# Nanobody changes against a Sphingomonas OmpA family protein

Target, an OmpA family protein from Sphingomonas: MLTSFLALLASAQAAAPPAPMMIFFDSGGREIRREWEPVLDEAAKTAAGGTRLRITGHSDRPGSAAVNRRFALGRAQVVADALVARGVPRAALTVVSEGEDNPFVPTADGVREIQNRRVDILPE

Starting nanobody binder, numbered sequentially along the chain: EVQLQASGGGLVQAGGSLRLSCAASGSIDRIIFTAWYRQSPGKERELVAKSLFGRTDYADSVKGRFTISNDAAKNTVDLQMNSLKPEDTAVYYCNAIFMLSASGRLFNAAVWGQGTQVTVSS

Predicted starting complex, target first:
């Protein structure tokens, strides 16, 4: 369920943390498909308002955990570079990798899953 | 909050057809990603069909038989299943990633529907 169209309406108090913006990747790919550019544009607008962004890379499970951590970091770096190209100061970006840890869709080892091949962009 | 309500499961003979539907409720700016997964007993959940910014893709085992679609007017995520086989028997789950706008900020949210049982008799 949406974070809570109801929760937004019912609570003038503390807002729930915003959900991350997500960019998904092809198997073995670090290229950002053109269709994700609106997400990058929106993230850049958020950062232009002074908000810092945490860029977290993720992978699915084919390959070793160590390789996947490095690959996920590469994805996060490509997204960060795309934001810098949009005028976001690099100092406003925190780039990290979780590799195959904390999957969006849990799978057995070695299983391909498109929703785990992603970069999360979260305001801090 | 967006929720998905699944319907359309049931019992069908091999060669038959079913249409699964997940209705989205709540305020949605647009749908980015939709997918149907299925899970047979003792197996992992597998991707059956997906649509990403309108481009569709299918598991090899269902290609040519299943069609995923969105109806923005109804806010539904549908899976048309034709030429059903006993090996298509599974619990089917819909999933979507929505683009939302709140307080001038754009973000996305992922939502799962409840599973719906499809049983294909031989």
């Amino acid at each position: 369920m949406l974070t809570s169209f109801l929760a937004l309406l019912a609570s003038a108090q503390a807002a729930a943390p915003p959900a991350p913006m997500m960019i998904f990747f092809d198997s073995g790919g670090r290229e950002i498909r053109r269709e994700w550019e609106p997400v990058l544009d929106e993230a850049a607008k958020t950062a232009a308002g002074g908000t810092r962004l945490r860029i977290t890379g993720h992978s699915d499970r084919p390959g070793s955990a160590a390789v996947n951590r490095r690959f996920a970091l590469g994805r996060a770096q490509v997204v960060a570079d795309a934001l810098v190209a949009r005028g976001v100061p690099r100092a406003a970006l925190t780039v990290v990798s979780e590799g195959e840890d904390n999957p969006f869709v849990p799978t057995a080892d070695g299983v391909r899953e498109i929703q785990n091949r992603r970069v999360d962009i979260l305001p801090e | 909050e967006v929720q998905l309500q699944a319907s359309g499961g049931g019992l069908v003979q091999a060669g038959g057809s079913l249409r699964l539907s997940c209705a989205a409720s709540g305020s949605i700016d647009r749908i980015i990603f939709t997918a149907w997964y299925r899970q047979s007993p003792g197996k992992e959940r597998e991707l059956v069909a997906k649509s990403l910014f309108g481009r569709t893709d299918y598991a090899d085992s269902v290609k040519g038989r299943f069609t995923i679609s969105n109806d923005a007017a109804k806010n539904t995520v549908d899976l048309q299943m034709n030429s059903l086989k006993p090996e298509d028997t599974a619990v089917y789950y819909c999933n979507a990633i929505f683009m939302l706008s709140a307080s001038g900020r754009l973000f996305n949210a992922a939502v799962w529907g409840q599973g719906t049982q499809v049983t294909v008799s031989s």

All structures, and all judgments of whether a change helped or harmed binding, were computed rather than measured.

## Leu52Ile, Phe107Gln and Asn108Thr

The interface after Leu52Ile in CDR2 and Phe107Gln and Asn108Thr in CDR3 was predicted to be about as stable as before. Neither this mutant nor the starting binder had a reliable placement on the target, so there were no contacts to compare. The starting binder remained the parent sequence, the best design so far.

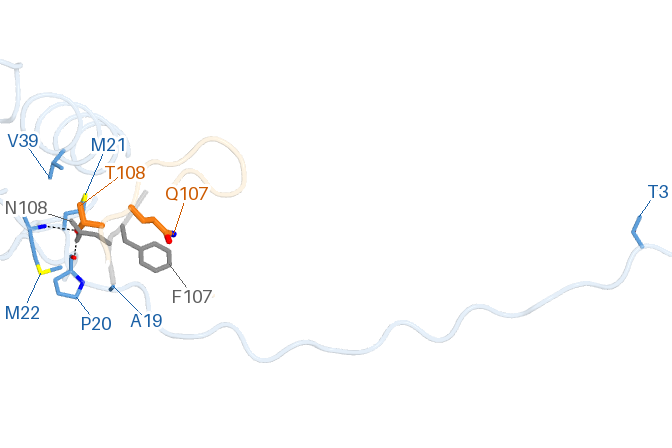
Asn108Thr and Phe107Gln near target Ala19, Pro20 and Met22, with old side chains gray, new ones orange and target residues blue. The close-ups each come from a single predicted structure, whose polar contacts are dashed; the text goes by what most predictions agree on, which may be fewer bonds.

## Phe53Tyr and Ala110Ile

Phe53Tyr in CDR2 was paired with Ala110Ile in CDR3, and predicted binding was enhanced. A defined pose emerged. Binder Tyr53 lay against target Arg33 and Glu35 and hydrogen-bonded to Trp36, while binder Ile110 packed against target Met22, Phe24, Phe104 and Gln115. The added hydroxyl and the larger hydrophobic side chain may each have supplied an anchor. This mutant became the parent sequence.

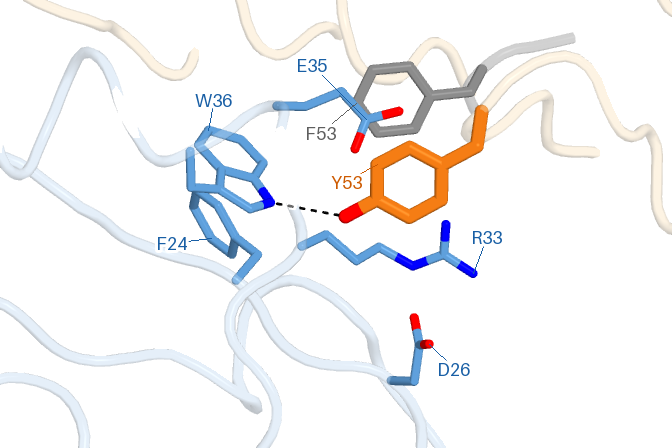
Phe53Tyr beside target Arg33, Glu35 and Trp36, with the old binder laid onto the new pose.

## Phe33Asn and Ile97Phe

Binding-wise, the Phe33Asn and Ile97Phe mutant was predicted to be severely impaired. In the parent sequence, which was retained, Phe33 in CDR1 rested on target Ile114 and Gln115, and Ile97 in CDR3 on target Phe24. The mutant had no dependable pose. Asparagine offers little nonpolar surface, and a ring at 97 may have been too bulky.

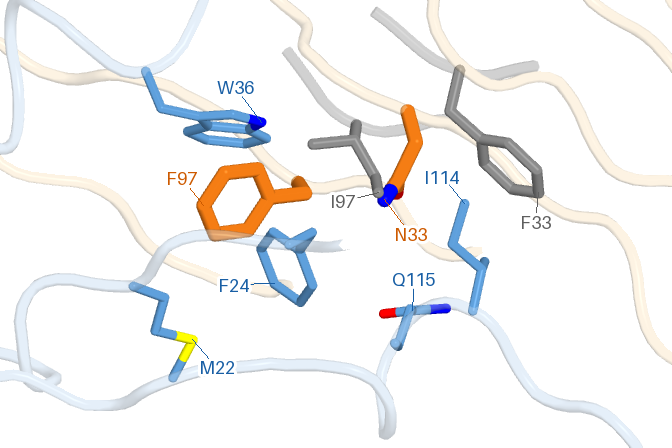
Ile97Phe and Phe33Asn with target Phe24, Ile114 and Gln115.

## Leu52Tyr, Tyr53Ile and Ile110Met

The modelled interface after Leu52Tyr, Tyr53Ile and Ile110Met was far less stable. The mutant could not be placed reliably and was dropped. Binder Leu52 had touched target Ile114, and the other two changes disturbed both proposed anchors. Isoleucine at 53 cannot make the side-chain hydrogen bond to target Trp36, and flexible methionine may have suited the target's Phe24 and Phe104 patch less well.

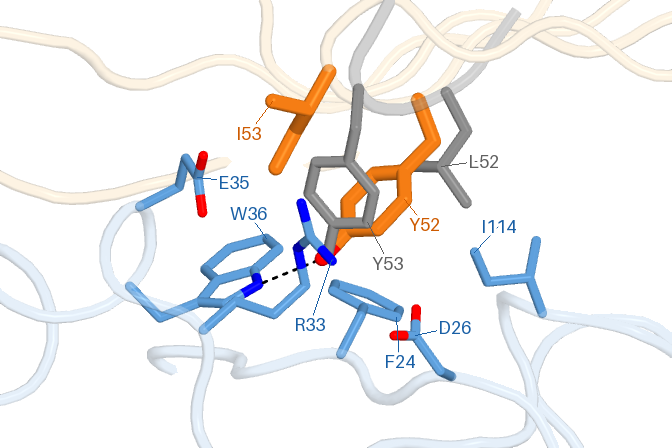
Tyr53Ile and Leu52Tyr with target Arg33, Glu35, Trp36 and Ile114.

## Phe33Val and Leu106Phe

With Phe33Val and Leu106Phe, expected binding was greatly diminished. Binder Leu106 in CDR3 had packed against Pro38 and Glu42 of a target helix, with a backbone hydrogen bond to Glu42. No clear pose survived, perhaps because valine fell short of target Ile114 or phenylalanine fitted the helix poorly. The parent sequence was kept.

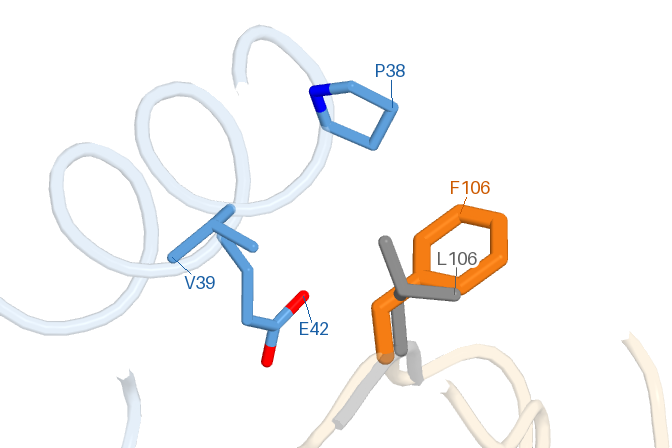
Leu106Phe beside target Pro38, Val39 and Glu42.

## Tyr53Gln and Asn95His

The Tyr53Gln and Asn95His mutant was computed to bind much more weakly. It lacked a settled pose and was discarded. Binder Asn95 in CDR3 had hydrogen-bonded to target Gln115. Both replacements can form hydrogen bonds, but histidine has a different geometry from asparagine, and glutamine lacks the flat ring that binder Tyr53 laid against target Arg33 and Glu35.

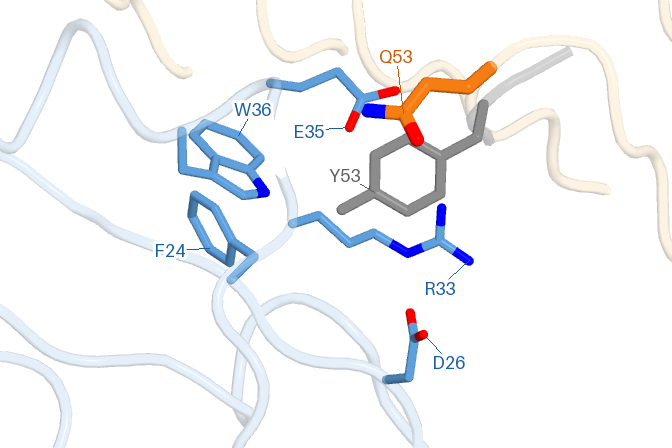
Tyr53Gln near target Arg33, Glu35 and Trp36, with the mutant laid onto the earlier pose.

## Tyr53Phe and Asn108Thr

After Tyr53Phe and Asn108Thr, the predicted interface was less stable. Binder Phe53 packed on target Glu35 and Trp36 but had no hydroxyl for the hydrogen bond. Binder Asn108 had packed on target Met22 and bonded to its backbone, whereas Thr108 bonded to the backbone of Pro20.

Elsewhere, binder Arg55 approached the like-charged target Arg33, binder Arg105 lost packing on target Glu42 and a hydrogen bond to Thr46, and binder Ile110 left target Gln115. Any of these shifts could have contributed. The parent sequence stood.

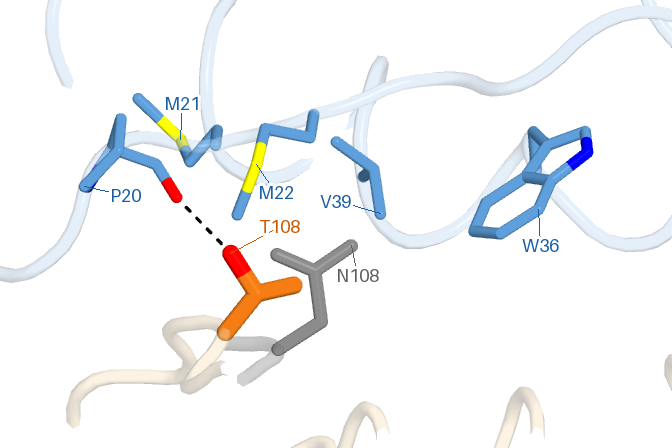
Asn108Thr beside target Pro20, Met21 and Met22.

## Gly104Leu, Arg105Lys and Asn108His

Gly104Leu, Arg105Lys and Asn108His, all in CDR3, sharply diminished predicted binding and were not kept. Binder Gly104 had only grazed target Lys45, Arg105 had formed a salt bridge with target Glu42 and a hydrogen bond to Thr46, and Asn108 had held target Met22. The mutant's placement was uncertain. Lysine preserves the charge but has fewer hydrogen-bonding options, and replacing glycine may have restricted the loop.

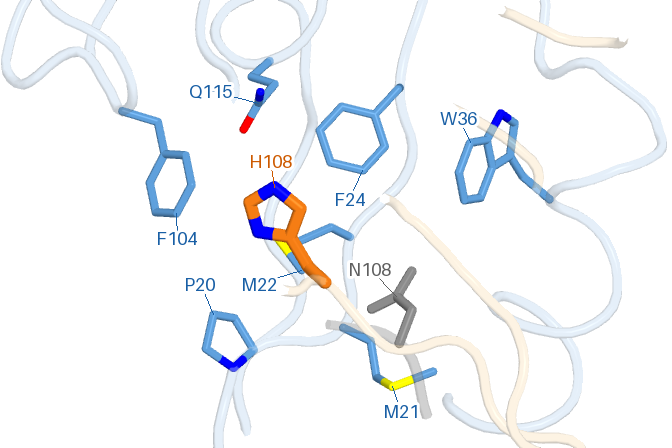
Asn108His near target Pro20 and Met22, with the mutant laid onto the earlier pose.

## Leu52Phe and Tyr53Phe

Binding-wise, the Leu52Phe and Tyr53Phe mutant was modelled as impaired. It had no reliable pose, and the parent sequence stayed. A ring replaced the leucine that touched target Ile114, and the hydroxyl at 53 was again removed. This second setback with Phe53 suggested that the hydrogen bond to target Trp36 mattered, although neither mutant isolated it.

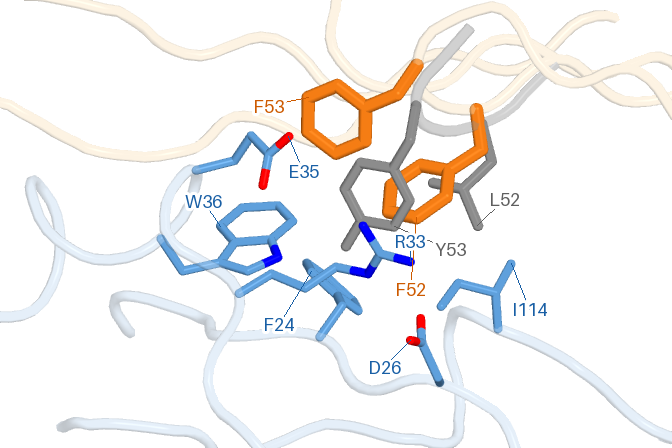
Tyr53Phe and Leu52Phe with target Glu35, Trp36 and Ile114, with the mutant laid onto the earlier pose.

## Leu52Ile and Asn108Thr

The interface after Leu52Ile and Asn108Thr was predicted to be more stable. Binder Ile52 kept the contact with target Ile114. Binder Thr108 retained asparagine's packing and backbone bond at target Met22 and added hydrogen bonds to the Pro20 backbone, one from its own backbone. Binder Met99 moved from target Val39 to Trp36, and binder Ile110 lost target Gln115.

Threonine favors an extended backbone, which may have helped it align with the target chain. Both changes had brought no gain in the first mutant, so their value apparently depended on the surrounding sequence. This mutant became the parent sequence.

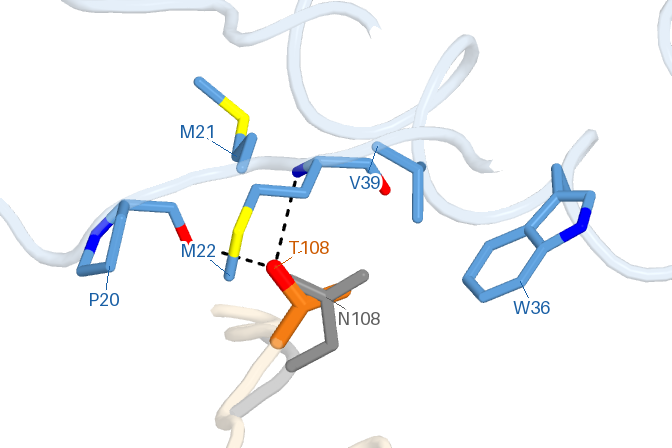
Asn108Thr alongside target Pro20, Met21 and Met22.

## Ile97Val and Thr108Ser

Ile97Val and Thr108Ser together greatly reduced expected binding. Each removed a single carbon, one from the side chain touching target Phe24 and the other from that touching target Met22. The pose became unreliable, suggesting that close packing on this target strand mattered. Neither change was carried forward.

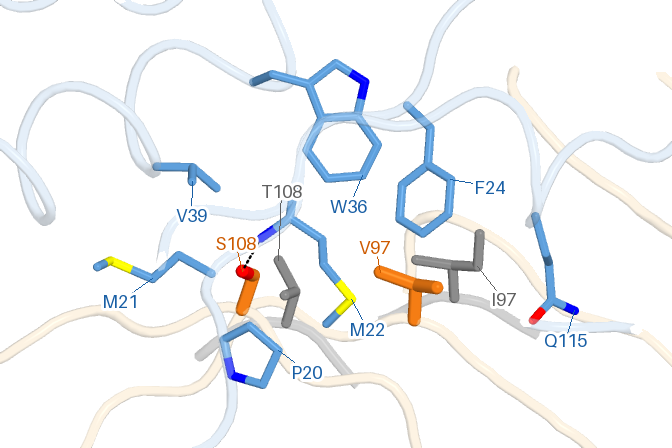
Thr108Ser and Ile97Val with target Pro20, Met22 and Phe24.

## Arg30Ile, Phe33Val and Ile97Val

The Arg30Ile, Phe33Val and Ile97Val mutant was severely impaired in predicted binding. It found no convincing pose and was set aside. Binder Arg30 in CDR1 had only brushed target Glu35, so reduced packing on target Ile114, Gln115 and Phe24 seemed the likelier cause. Both valines had also appeared in earlier mutants that fared badly.

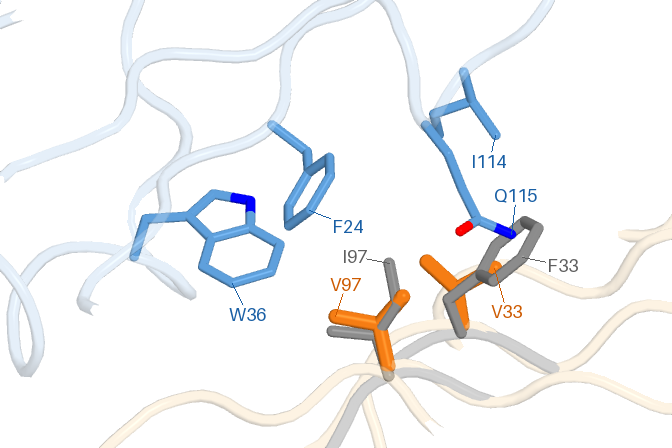
Phe33Val and Ile97Val near target Phe24, Ile114 and Gln115, with the mutant laid onto the earlier pose.

## Arg30Pro, Tyr53Leu and Gly104Leu

The computed interface after Arg30Pro, Tyr53Leu and Gly104Leu was far less stable. No pose could be trusted, and the parent sequence was retained. Leucine at 53 offered neither a ring nor a hydroxyl to target Arg33, Glu35 and Trp36. Binder Gly104 had by now formed a backbone hydrogen bond to target Lys45, and replacing it, or putting proline at the peripheral position 30, may have distorted a loop.

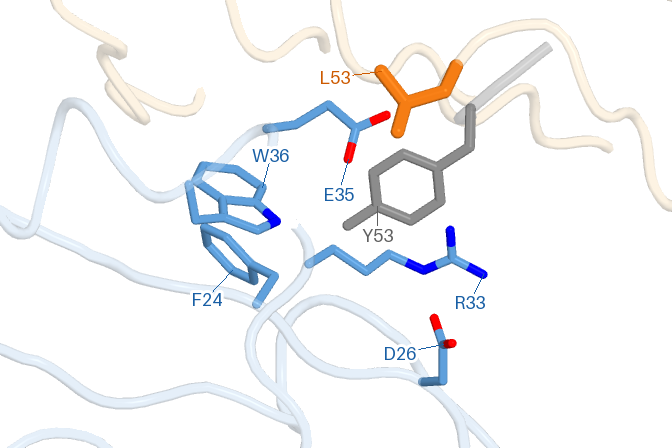
Tyr53Leu near target Arg33, Glu35 and Trp36, with the mutant laid onto the earlier pose.

## Ile52Leu and Thr108Ser

Ile52Leu with Thr108Ser diminished predicted binding and was not adopted. Binder Leu52 still touched target Ile114. Binder Ser108 kept the hydrogen bond to the target's Met22 backbone but lost the packing on Met22 and the bonds to Pro20. This suggested that threonine's methyl group both packed and helped position the hydrogen-bonding groups.

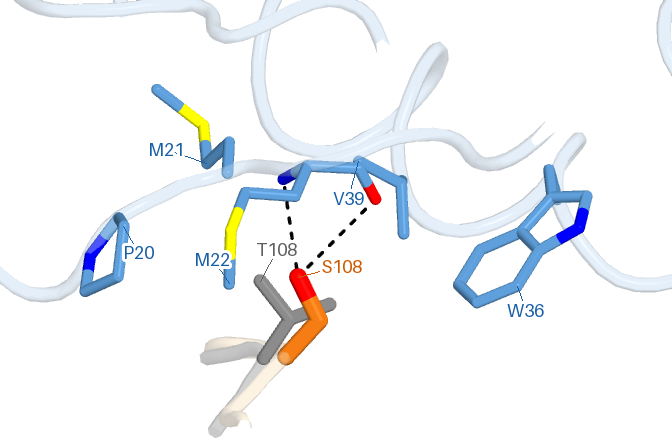
Thr108Ser beside target Pro20, Met21 and Met22.

## Arg55Asp and Leu106Tyr

Binding-wise, the Arg55Asp and Leu106Tyr mutant was predicted to be much worse. Asp55 in CDR2 removed the like-charge pairing with target Arg33 but made no lasting contact. Binder Tyr106 kept the backbone hydrogen bond to target Glu42 yet lost leucine's packing on Pro38, Val39 and Glu42, although binder Met99 gained Pro38. As with phenylalanine earlier, a ring at 106 seemed a poor match for the helix. The parent sequence stayed.

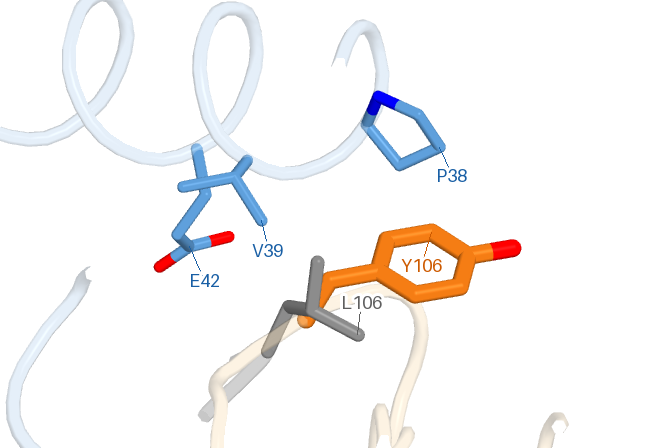
Leu106Tyr beside target Pro38, Val39 and Glu42.

## Phe33Tyr, Ser101Thr and Phe107Gln

The modelled interface after Phe33Tyr, Ser101Thr and Phe107Gln was more stable. Binder Tyr33 stayed on target Ile114 but left Gln115. Position 101 in CDR3 made no persistent contact before or after, and Gln107 gave up phenylalanine's packing on target Ala19. Binder Gly104, Arg105 and Trp112 also lost contacts with target Lys45, Thr46 and Val105, respectively. The contacts did not explain the gain. This mutant became the parent sequence.

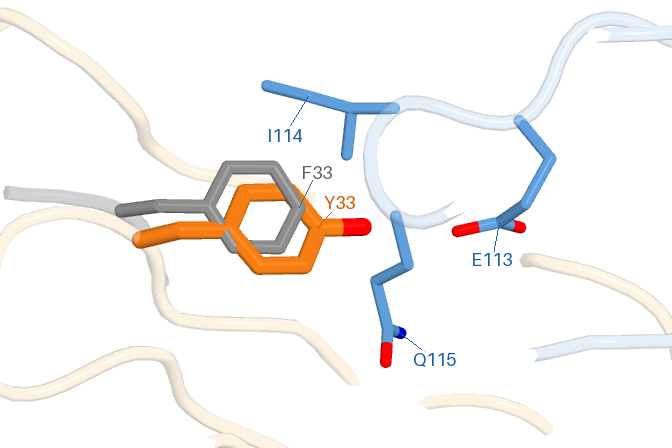
Phe33Tyr beside target Glu113, Ile114 and Gln115.

## Phe98Met and Met99Leu

Phe98Met and Met99Leu, neighbors in CDR3, enhanced predicted binding. Position 98 had no sustained target contact with either residue. Binder Leu99 kept methionine's packing on target Trp36 and added Pro38. Binder Ile97 also reached target Trp36, while binder Ile52 lost target Ile114. Closer hydrophobic packing around Trp36 plausibly accounted for the gain, though an indirect effect of Met98 remained possible. Both changes entered the parent sequence.

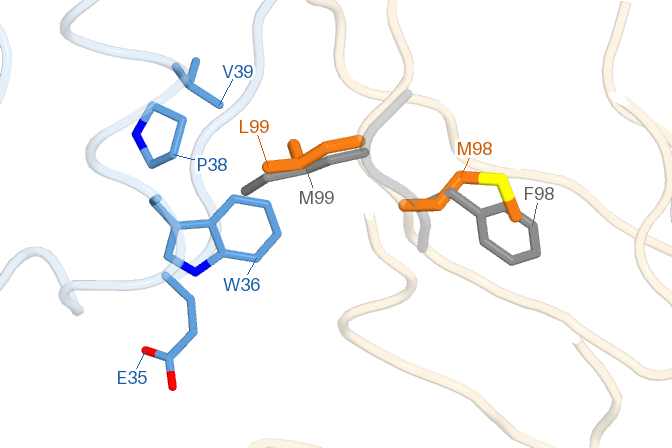
Met99Leu and Phe98Met with target Glu35, Trp36, Pro38 and Val39.

## Arg30His, Ile97Leu and Ile110Trp

The Arg30His, Ile97Leu and Ile110Trp mutant was computed to bind far more weakly. It adopted a different pose. Binder Trp110 made no stable contact, and His30, replacing an arginine that had skimmed target Glu35, occupied Ile110's former patch of target Met22, Phe24 and Phe104. Binder Leu97 lay on target Glu35 instead of Phe24 and Trp36. Tryptophan may have been too large for the original arrangement. The parent sequence was kept.

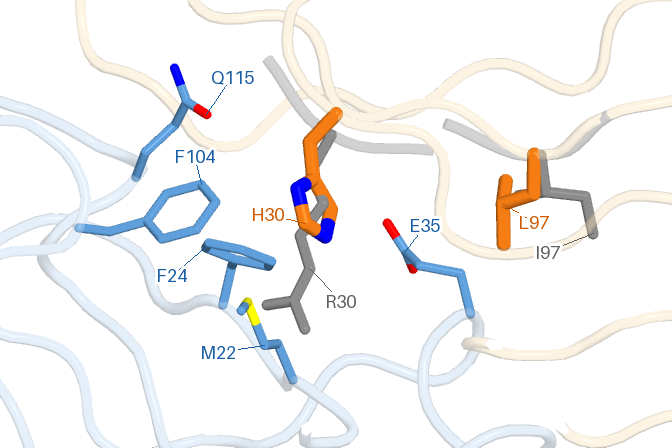
Arg30His and Ile97Leu with target Met22, Phe24, Glu35 and Phe104, with the old binder laid onto the new pose.

## The resulting design and the target's preferences

The best design overall was the Phe98Met and Met99Leu mutant: EVQLQASGGGLVQAGGSLRLSCAASGSIDRIIYTAWYRQSPGKERELVAKSIYGRTDYADSVKGRFTISNDAAKNTVDLQMNSLKPEDTAVYYCNAIMLLTASGRLQTAIVWGQGTQVTVSS

It also carried Phe33Tyr, Leu52Ile, Phe53Tyr, Ser101Thr, Phe107Gln, Asn108Thr and Ala110Ile. It was predicted to bind far better than the starting nanobody, with a confidently modelled interface.

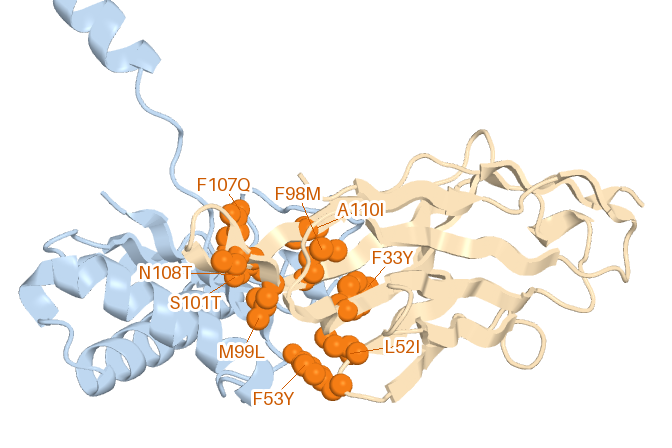
The whole final complex, with the target pale blue, the binder pale orange and side chains that differ from the start as orange spheres.

The predictions favored branched aliphatic CDR3 side chains on the target's hydrophobic surface: Ile110 on target Met22, Phe24 and Phe104, Ile97 on Phe24 and Trp36, Leu99 on Trp36 and Pro38, and Leu106 on Pro38, Val39 and Glu42. Binder Ile32 added packing on target Glu35 and Trp36, and an aromatic ring at binder position 33 covered target Ile114.

The favored polar anchors were binder Tyr53, pairing ring packing with a hydrogen bond to target Trp36, and binder Thr108, bonding to the target's Pro20 and Met22 backbone. Binder Asn95 hydrogen-bonded to target Gln115, and framework Tyr37 to target Glu113. Binder Gln107 touched target Ala19 in the final model, and binder Arg55 remained near target Arg33 despite their like charges.

Because changes always came in groups, the warnings for single positions are inferences. The predictions argued against replacing binder Tyr53, Ile97 or Ile110, and against small residues at 33, rings at 52 or 106, leucine at 104, and serine or histidine at 108.